The target was the excreted virulence factor EspC (type VII ESX, diderm) from Frankia, in a sequence that may cover just one domain of the protein. The site was a helical surface where small alanines lay among acidic, basic and polar side chains, along with a tryptophan. The binder was a nanobody of 114 residues.

Target sequence: MGFPFGLTVPPGPKPPGTPGDCDALAAICEAYAQALGDKVHAAGRVHAVVGSELWTGRSANYINNAVSRWQDVVLPVRDALWDLATLLSRAADELASDQAAWQRRSDAYEDAVRDQNRRGRA

Starting nanobody: QVQLVETGGGLVQPGGSLRLSCTASGFTSDYRFMTWYRQAPGKQRELVAVIFIGSGRTNYTDSVRGRFTISRDNTKNMVYLQMNSLKPEDTAVYYCNVDPGDSWGQGTQVTVSS

The two are predicted to dock like this:
Amino acid sequence: MGFPFGLTVPPGPKPPGTPGDCDALAAICEAYAQALGDKVHAAGRVHAVVGSELWTGRSANYINNAVSRWQDVVLPVRDALWDLATLLSRAADELASDQAAWQRRSDAYEDAVRDQNRRGRA
Amino acid sequence: QVQLVETGGGLVQPGGSLRLSCTASGFTSDYRFMTWYRQAPGKQRELVAVIFIGSGRTNYTDSVRGRFTISRDNTKNMVYLQMNSLKPEDTAVYYCNVDPGDSWGQGTQVTVSS
């Protein structure tokens, strides 16, 4: 610094966003992922019934294969929702950290300005 | 393999309180959040509360916001659900869970009845 009292640097704009909104959306994604998991589990009960001694043959194989194909489509969607919930939680963490760091710089700047004003009275 | 054990349920009168506990074991340190869900007879399991492991931030479904509090104890791998001002519609089996994962414990029954 070229000045005896240092150069006071304004903090810049506050990082935008609301960590709480990201957390709420993450919770929604988690709830939907679990709801899909519950339906995949319920559909699995069809395998237990259709493949049992009560129902066998070509029509049973067709139904079991159709249920399996449906599960193969739904499980990746569930996993994507879990991944999205994780990404949103991480984004919320980073945003909150950035906003806290900005707040510390903002507070330090305001204190420095107050100190300069006190000295300037002399 | 994640093992989840829920305790603390019981029968209470409307307006009463209960504190549920969950111990999670057999999991890695990669979990991002822990949750409480509940399931009433004949209904789908619904999210009640979430706590994010890294930040400690929490979120709640609207019907319990202000009445229920999720918290955890890092030193004991435990998560809690403090339930105050209980209503008959809170009657359900309560389950905890961890993310990522689709394993469920036996749950703990909460019954709110006069």
């Amino acid at each position: 610094m070229g000045f005896p009292f240092g150069l006071t640097v304004p903090p810049g704009p506050k990082p935008p966003g609301t960590p709480g909104d990201c957390d709420a959306l993450a919770a929604i994604c988690e709830a939907y992922a679990q709801a899909l998991g519950d339906k995949v589990h319920a559909a699995g009960r069809v395998h237990a019934v259709v493949g049992s001694e009560l129902w066998t043959g070509r029509s049973a194989n067709y139904i079991n294969n159709a249920v399996s194909r449906w599960q193969d489509v739904v499980l990746p969607v569930r996993d994507a929702l879990w991944d999205l919930a994780t990404l949103l939680s991480r984004a919320a963490d980073e945003l909150a950290s950035d906003q806290a760091a900005w707040q510390r710089r903002s507070d330090a700047y305001e204190d420095a300005v107050r100190d300069q004003n006190r000295r300037g009275r002399a | 393999q994640v093992q989840l054990v829920e305790t603390g349920g019981g029968l209470v009168q409307p307006g009463g309180s209960l504190r549920l506990s969950c111990t999670a074991s057999g999991f890695t340190s990669d979990y991002r959040f822990m949750t409480w869900y509940r399931q009433a007879p004949g209904k789908q399991r619904e999210l009640v509360a979430v706590i994010f492991i890294g930040s400690g931030r929490t979120n709640y479904t609207d019907s319990v916001r202000g009445r229920f509090t999720i918290s955890r104890d890092n030193t004991k791998n435990m998560v809690y659900l403090q339930m105050n001002s209980l209503k008959p519609e809170d009657t359900a089996v309560y389950y905890c869970n961890v993310d990522p994962g689709d394993s469920w414990g036996q749950g703990t029954q909460v019954t709110v009845s006069s």

Residues are numbered sequentially along each chain, not by an antibody scheme. Every structure and outcome here came from computational prediction, with no experiment behind it. Each variant was built on the best design so far, called the reference, and compared with it.

In the starting model, the nanobody's CDR1 placed Arg32 against target Thr86 and Phe33 against Glu30 and Ala85. In CDR2, Phe52 lay on target Asp23, Ala26 and Ser89, while Arg57 formed salt bridges with Asp23 and Asp93. CDR3 reached target Gln34, Arg78, Trp82 and Thr86. The framework also took part, with Tyr37 hydrogen bonded to target Glu30, Arg45 paired with Asp38, Leu47 resting on Ala27 and Ala31, and Trp104 on Gln34.

Gly101→Trp + Asp102→Asn, both in CDR3, underperformed the starting design in silico. The backbone of Gly101 had hydrogen bonded to target Gln34, and Asp102 had formed a salt bridge with Arg78 while touching Trp82. The variant could not be placed reliably on the target. A large ring replacing glycine might crowd the loop, and an amide cannot form a salt bridge, but the two effects were not separated.

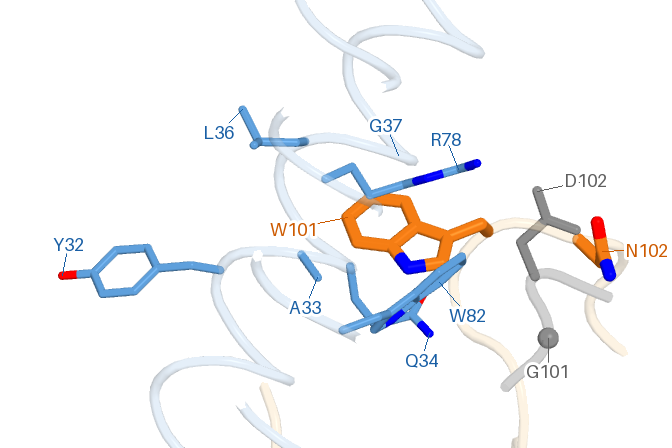
Gly101→Trp + Asp102→Asn laid onto the earlier pose near target Gln34, Arg78 and Trp82, with old side chains in gray, new ones in orange and target residues in blue. Dashes in these pictures mark polar contacts in a single prediction; some don't hold up in repeat predictions, and the text doesn't count them.

Phe33→Pro came out behind in the prediction. The CDR1 phenylalanine had covered target Glu30 and Ala85, and with proline the complex had no dependable arrangement. Proline has little reach and restricts the backbone, so it may have left that patch uncovered or distorted the loop.

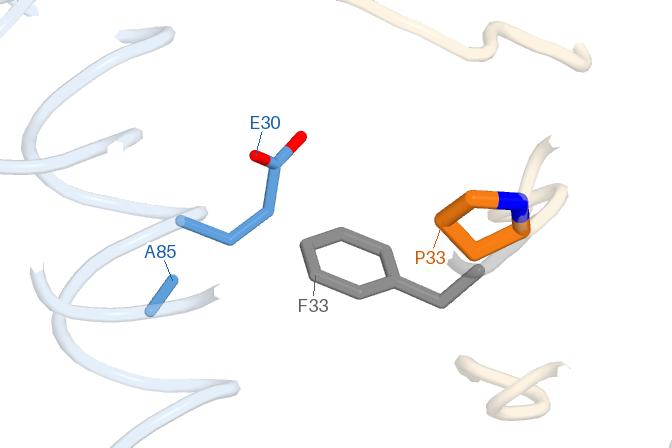
Phe33→Pro superimposed on the earlier pose, with target Glu30 and Ala85.

The variant carrying Asn97→Asp also underperformed. Asn97, at the base of CDR3, had only grazed target Gln34, and the variant's position on the target was uncertain. So faint a contact explained little, although an added negative charge may have been unwelcome in the vicinity of target Glu30.

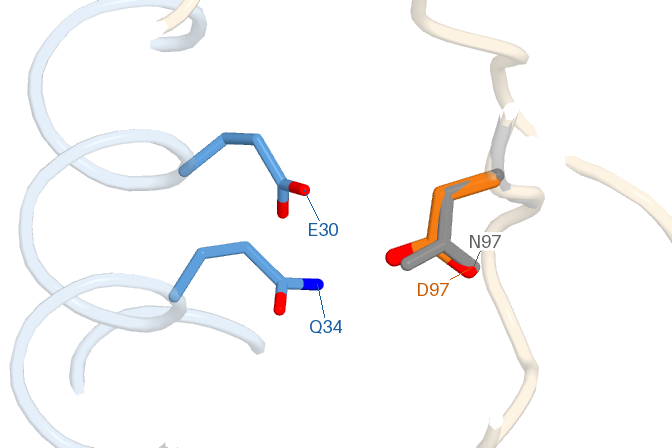
Asn97→Asp laid onto the earlier pose beside target Glu30 and Gln34.

With Phe52→Tyr + Asn59→Asp in CDR2, the prediction came out behind the reference. Phe52 had rested on target Asp23, Ala26 and Ser89, and Asn59 on Ala24, but no trustworthy placement emerged for the variant. Either the extra hydroxyl or the new carboxylate, close to the acidic Asp23 region, could have been responsible.

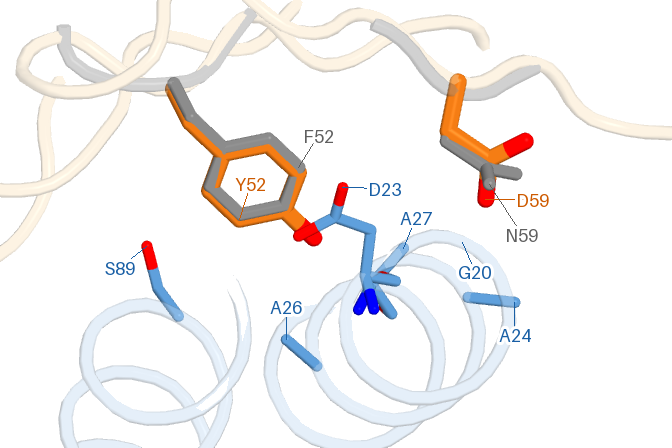
Phe52→Tyr + Asn59→Asp overlaid on the earlier pose, with target Asp23, Ala24, Ala26 and Ser89.

Arg32→Lys + Gly54→Ser outperformed the starting design in silico. In CDR1, lysine kept the contact with target Thr86 without the close approach to the like-charged Arg90 that arginine had made. In CDR2, Gly54 had had no consistent partner, whereas the serine hydroxyl hydrogen bonded to target Asp93. The nanobody's Asp99 also settled against Trp82. Reduced repulsion and a new hydrogen bond were both plausible contributors, and the two mutations went forward together in the new reference.

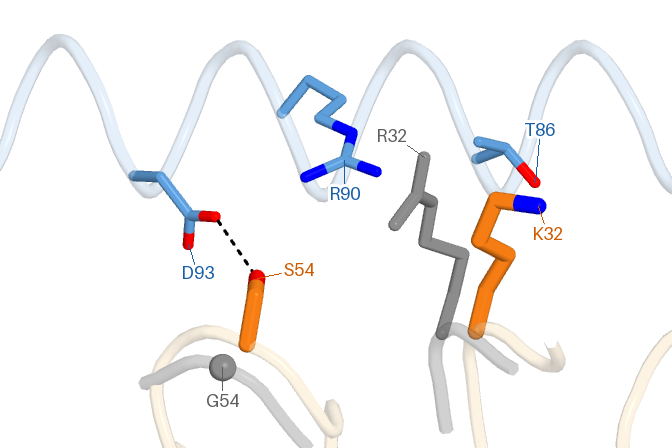
Arg32→Lys + Gly54→Ser with target Thr86, Arg90 and Asp93.

Ser54→Gly + Pro100→Ile came out far behind, and the model no longer positioned the nanobody with any certainty. The reversion removed the hydroxyl that had bonded to target Asp93, and the CDR3 mutation replaced a proline that had lain against Trp82. Because the starting design had docked with Gly54, suspicion fell more on the loss of proline, though this variant did not isolate it.

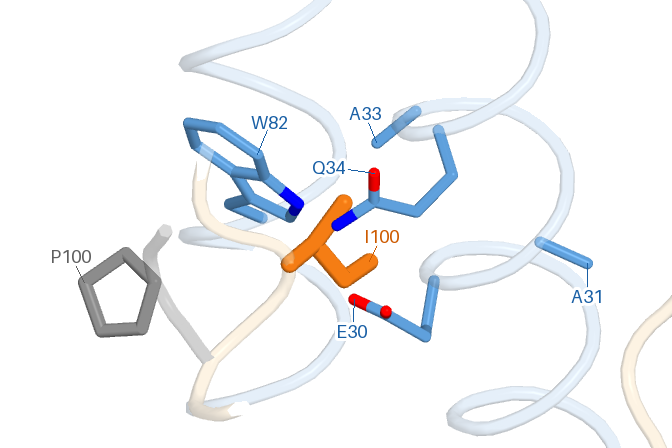
Pro100→Ile laid onto the earlier pose near target Glu30, Gln34 and Trp82.

Phe33→Met came out ahead in the prediction and became the reference. In the preceding reference, the phenylalanine had contacted only target Ala85, while methionine reached both Ala85 and Glu30. Its flexible, nonpolar chain probably adapted better to the space between the alanine methyl group and the glutamate's aliphatic stem.

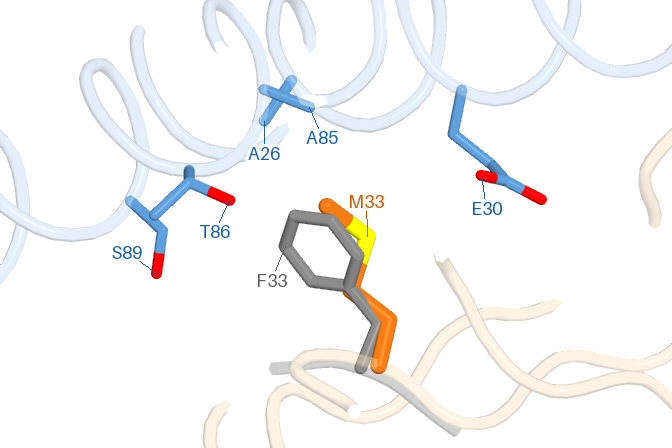
Phe33→Met among target Ala26, Glu30, Ala85 and Thr86.

Pro100→Ser underperformed by a wide margin. The proline ring had sat against target Trp82, and the serine variant lacked a well-defined docking position. Proline offers a nonpolar face to an aromatic ring and also stiffens a loop. Since neither this variant nor the one containing isoleucine fared well, proline's particular shape seemed to matter more than hydrophobicity alone.

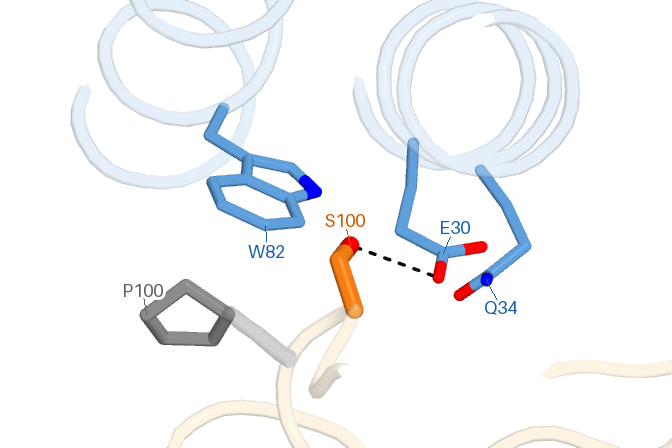
Pro100→Ser with target Glu30, Gln34 and Trp82.

Asp99→Trp, in CDR3, left the design far behind in the prediction. The aspartate had touched target Glu30 and Trp82 and hydrogen bonded to the latter, despite sharing Glu30's charge. Tryptophan removed that repulsion and spread across Glu30, Trp82, Ala85 and Thr86, but the hydrogen bond disappeared. The nanobody's Met33 shifted from Ala85 to Ala27, and Leu47 lost its contact with Ala27. Lys32 also moved clear of Arg90, which it had approached in this reference. The large ring apparently displaced its neighbors, at a cost that the relief of like charges did not repay.

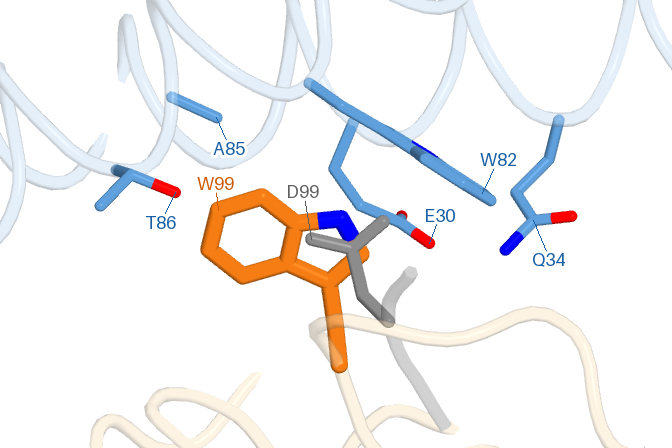
Asp99→Trp with target Glu30, Trp82, Ala85 and Thr86.

The pair Phe52→Met + Asp102→Phe strongly underperformed in silico. It removed both the CDR2 ring over target Asp23, Ala26 and Ser89 and the CDR3 salt bridge with Arg78. No reliable complex was predicted, and with distant parts of the interface altered at once, neither mutation could be singled out.

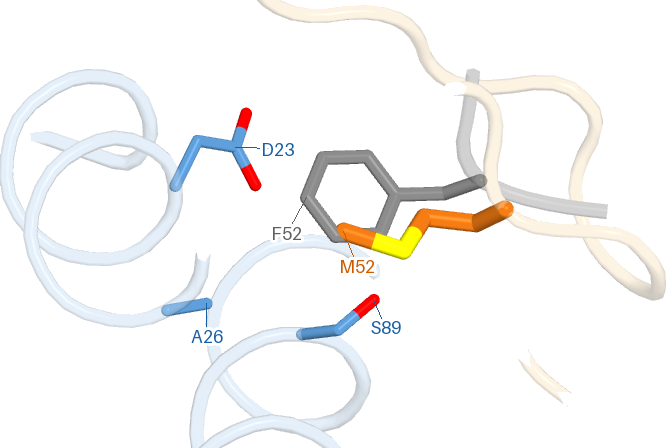
Phe52→Met with target Asp23, Ala26 and Ser89.

Phe52→Leu alone came out far behind. Leucine kept the position hydrophobic, yet the contacts with target Asp23, Ala26 and Ser89 gave way to an uncertain placement. A flat ring can lie closely over small side chains on a helical surface, and the shorter, branched leucine probably could not reproduce that fit.

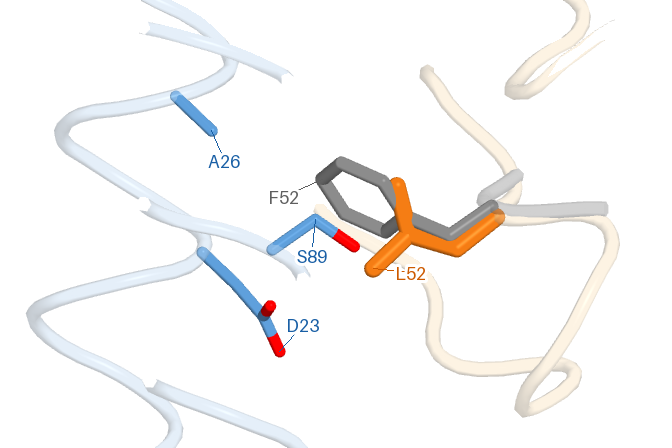
Phe52→Leu superimposed on the earlier pose, with target Asp23, Ala26 and Ser89.

For Phe52→Tyr + Gly101→Ser, the result was a large underperformance. Phe52 had covered the patch around target Ala26, and the Gly101 backbone had bonded to Gln34, but the variant found no settled position. Serine retains the backbone groups, although it is less free to adopt the conformations open to glycine. Its effect could not be told apart from that of the tyrosine.

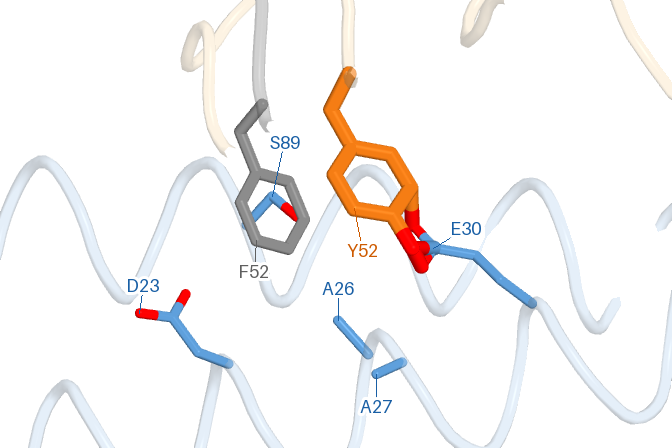
Phe52→Tyr with target Asp23, Ala26, Ala27 and Ser89.

Asn59→Met put the design far behind the reference in the prediction. This CDR2 asparagine had rested on target Ala24, and the methionine variant could not be docked dependably. A nonpolar chain might be expected to suit an alanine, so the contact gave no clear explanation. Methionine may simply have been too long for the space.

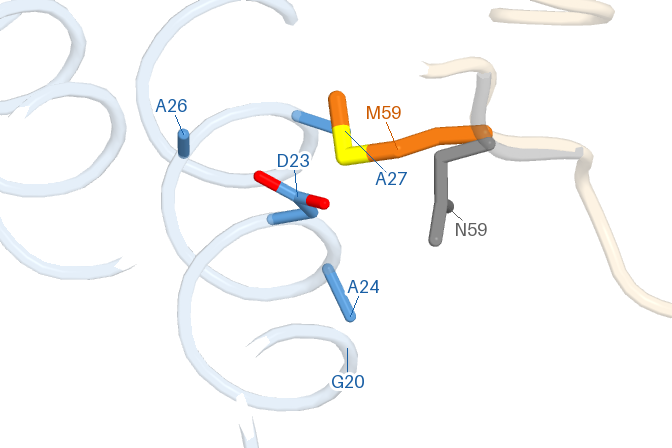
Asn59→Met laid onto the earlier pose near target Asp23, Ala24 and Ala27.

Ser55→Phe + Arg57→Glu, both in CDR2, underperformed severely, leaving the arrangement of the complex unresolved. Ser55 had only brushed target Asp93, but Arg57 had lain along Asp23 and Ala92 and formed salt bridges with Asp23 and Asp93. Putting a negative charge between those aspartates was the likelier cause, though the bulky phenylalanine may have contributed.

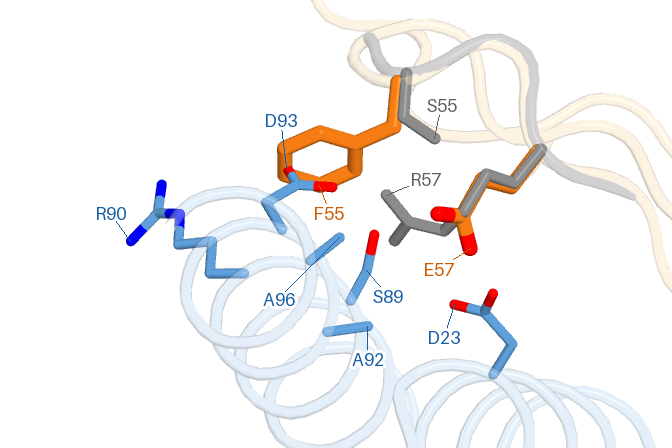
Ser55→Phe + Arg57→Glu overlaid on the earlier pose, with target Asp23, Ala92, Asp93 and Ala96.

Phe52→Tyr by itself came out far behind. The ring that had met target Asp23, Ala26 and Ser89 was still present, with only a hydroxyl added, yet the nanobody's placement became unreliable. This suggested a snug site with no room or suitable partner for that group. Tyrosine alone could therefore have accounted for the earlier paired variants that contained it.

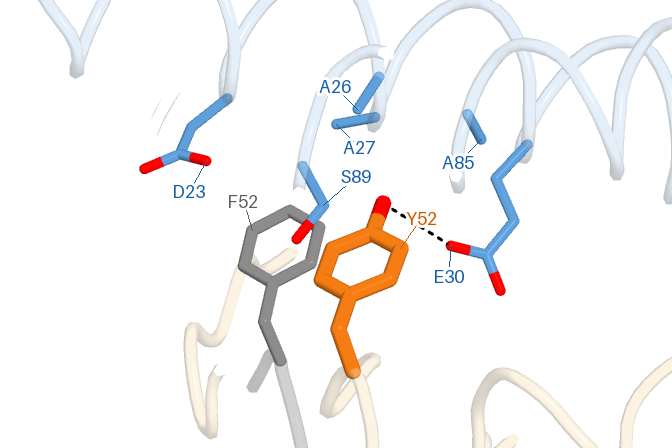
Phe52→Tyr with target Asp23, Ala26, Glu30, Ala85 and Ser89.

Phe52→Arg underperformed greatly in silico. Target Asp23 was one of the phenylalanine's partners, so a salt bridge was conceivable, but no convincing complex formed in the model. A flexible, charged chain was presumably a poor substitute for the flat nonpolar surface over Ala26 and Ser89.

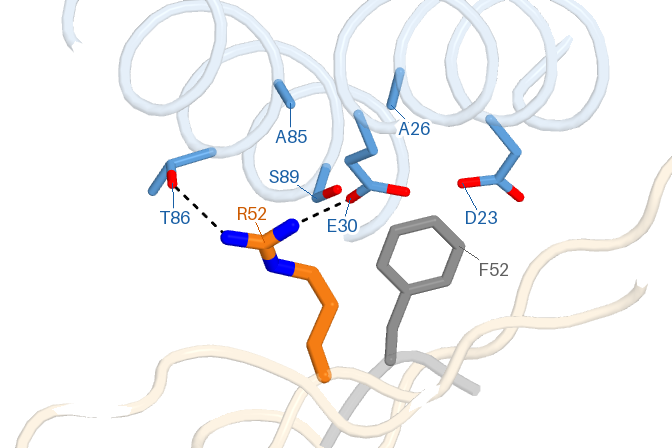
Phe52→Arg with target Asp23, Ala26, Glu30 and Ser89.

Ser55→Asp + Asp99→Gly came out behind the reference. Position 55 remained peripheral, trading a faint contact with target Asp93 for one with Ala96. Gly99 only skimmed Glu30 and lacked the aspartate's contact and hydrogen bond with Trp82. The nanobody's Met33 also lost Ala85, and Tyr37 lost its hydrogen bond to Glu30. As with tryptophan at position 99, nearby contacts suffered, which hinted that Asp99 helped organize this region. The new acid near target Asp93 may have shared the blame.

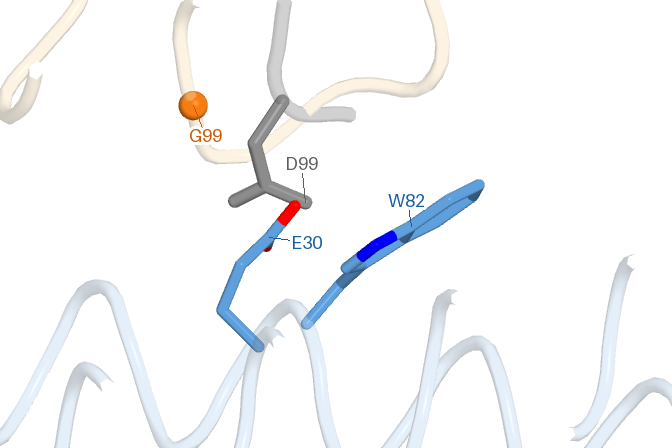
Asp99→Gly with target Glu30 and Trp82.

Met33→Trp + Asp102→Asn outperformed the reference in silico and replaced it. Tryptophan kept methionine's contacts with target Glu30 and Ala85, extended to Thr86 and added a hydrogen bond to Glu30. An indole suits such a mixed patch because it combines a broad nonpolar face with an NH donor. Asn102 gave up the salt bridge with Arg78 and only brushed Gln34, Arg78 and Trp82, while the nanobody's Asp99 gained a hydrogen bond to Gln34. The contacts pointed toward tryptophan, but neither mutation was tested alone. The result did show that Asn102 could be accommodated, making Gly101→Trp the more likely problem in the first variant.

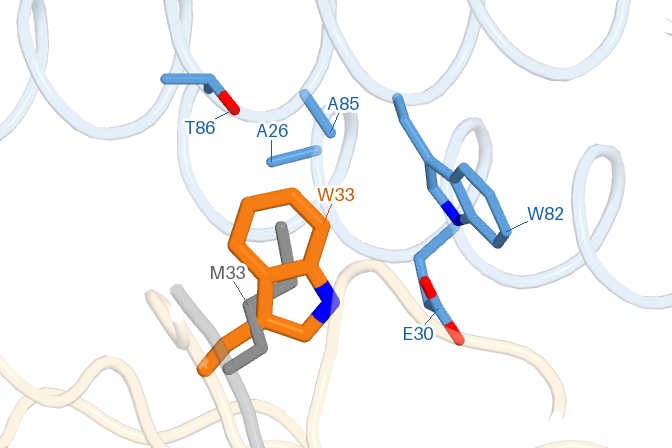
Met33→Trp with target Glu30, Trp82, Ala85 and Thr86.

Lys32→Arg came out about level in the prediction, so the reference kept lysine. Arginine hydrogen bonded to target Thr86, which lysine had simply rested against. Meanwhile, the nanobody's Asp99 lost its packing against Glu30 and its hydrogen bond to Gln34, and Pro100 lost Trp82. The gains and losses may have canceled. This tie suggested that Ser54 had contributed more than Lys32 to their joint improvement, although the background had since changed.

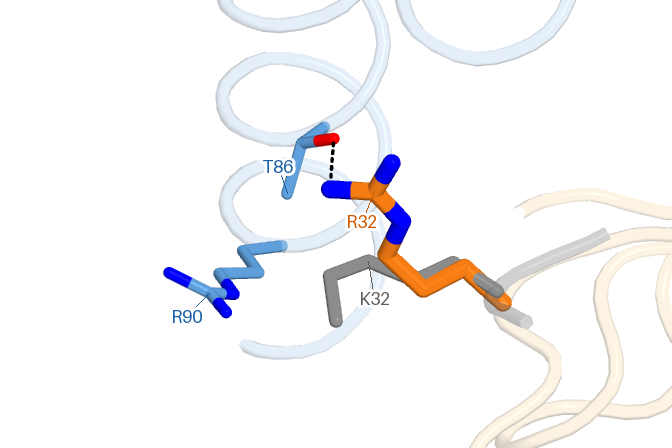
Lys32→Arg with target Thr86 and Arg90.

The best design overall carried Arg32→Lys + Phe33→Trp + Gly54→Ser + Asp102→Asn relative to the start. It came out far ahead of the starting nanobody in the prediction, with a modelled interface of moderate confidence.

Final nanobody: QVQLVETGGGLVQPGGSLRLSCTASGFTSDYKWMTWYRQAPGKQRELVAVIFISSGRTNYTDSVRGRFTISRDNTKNMVYLQMNSLKPEDTAVYYCNVDPGNSWGQGTQVTVSS

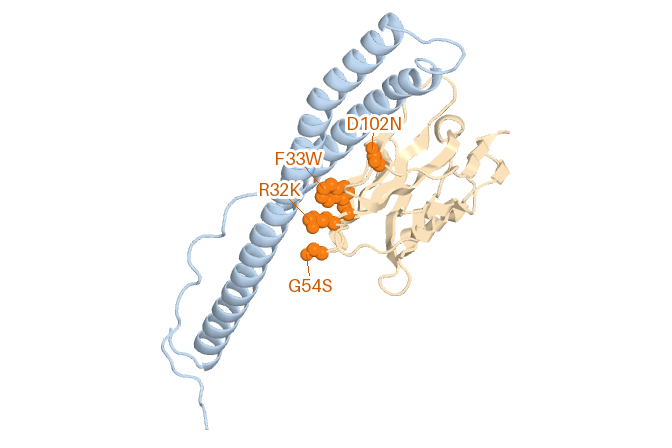
The whole final complex, with the target in pale blue, the nanobody in pale orange and the side chains that differ from the start as orange spheres.

Against this target, the predictions favored a binder that covered the small residues of the helices with well-fitted nonpolar side chains and offered hydrogen bond donors to the surrounding acids. Binder position 52 was the most demanding of those tested, needing phenylalanine over target Asp23, Ala26 and Ser89. Position 33 favored a large, mostly nonpolar side chain over Glu30 and Ala85, with tryptophan in the best design. The acidic patch of target Asp23 and Asp93 was best served by positively charged Arg57 and the small donor Ser54, although both were changed only alongside other mutations. Asn59 was preferred beside target Ala24, and either lysine or arginine served at position 32.

In CDR3, the predictions favored keeping Asp99 despite its proximity to target Glu30, Pro100 against Trp82, and probably Gly101 beside Gln34. The salt bridge from position 102 to target Arg78 was dispensable, at least with Trp33 present. Binder Thr35, Tyr37, Leu47 and Trp104 completed the modelled interface but were never varied. The choices to avoid were proline at 33, even conservative replacements of Phe52, extra bulk at 59 or 99, and loss of Pro100. Every variant that added an acidic side chain, whether at 55, 57, 59 or 97, also came out behind in the prediction, though only Asp97 was tested alone.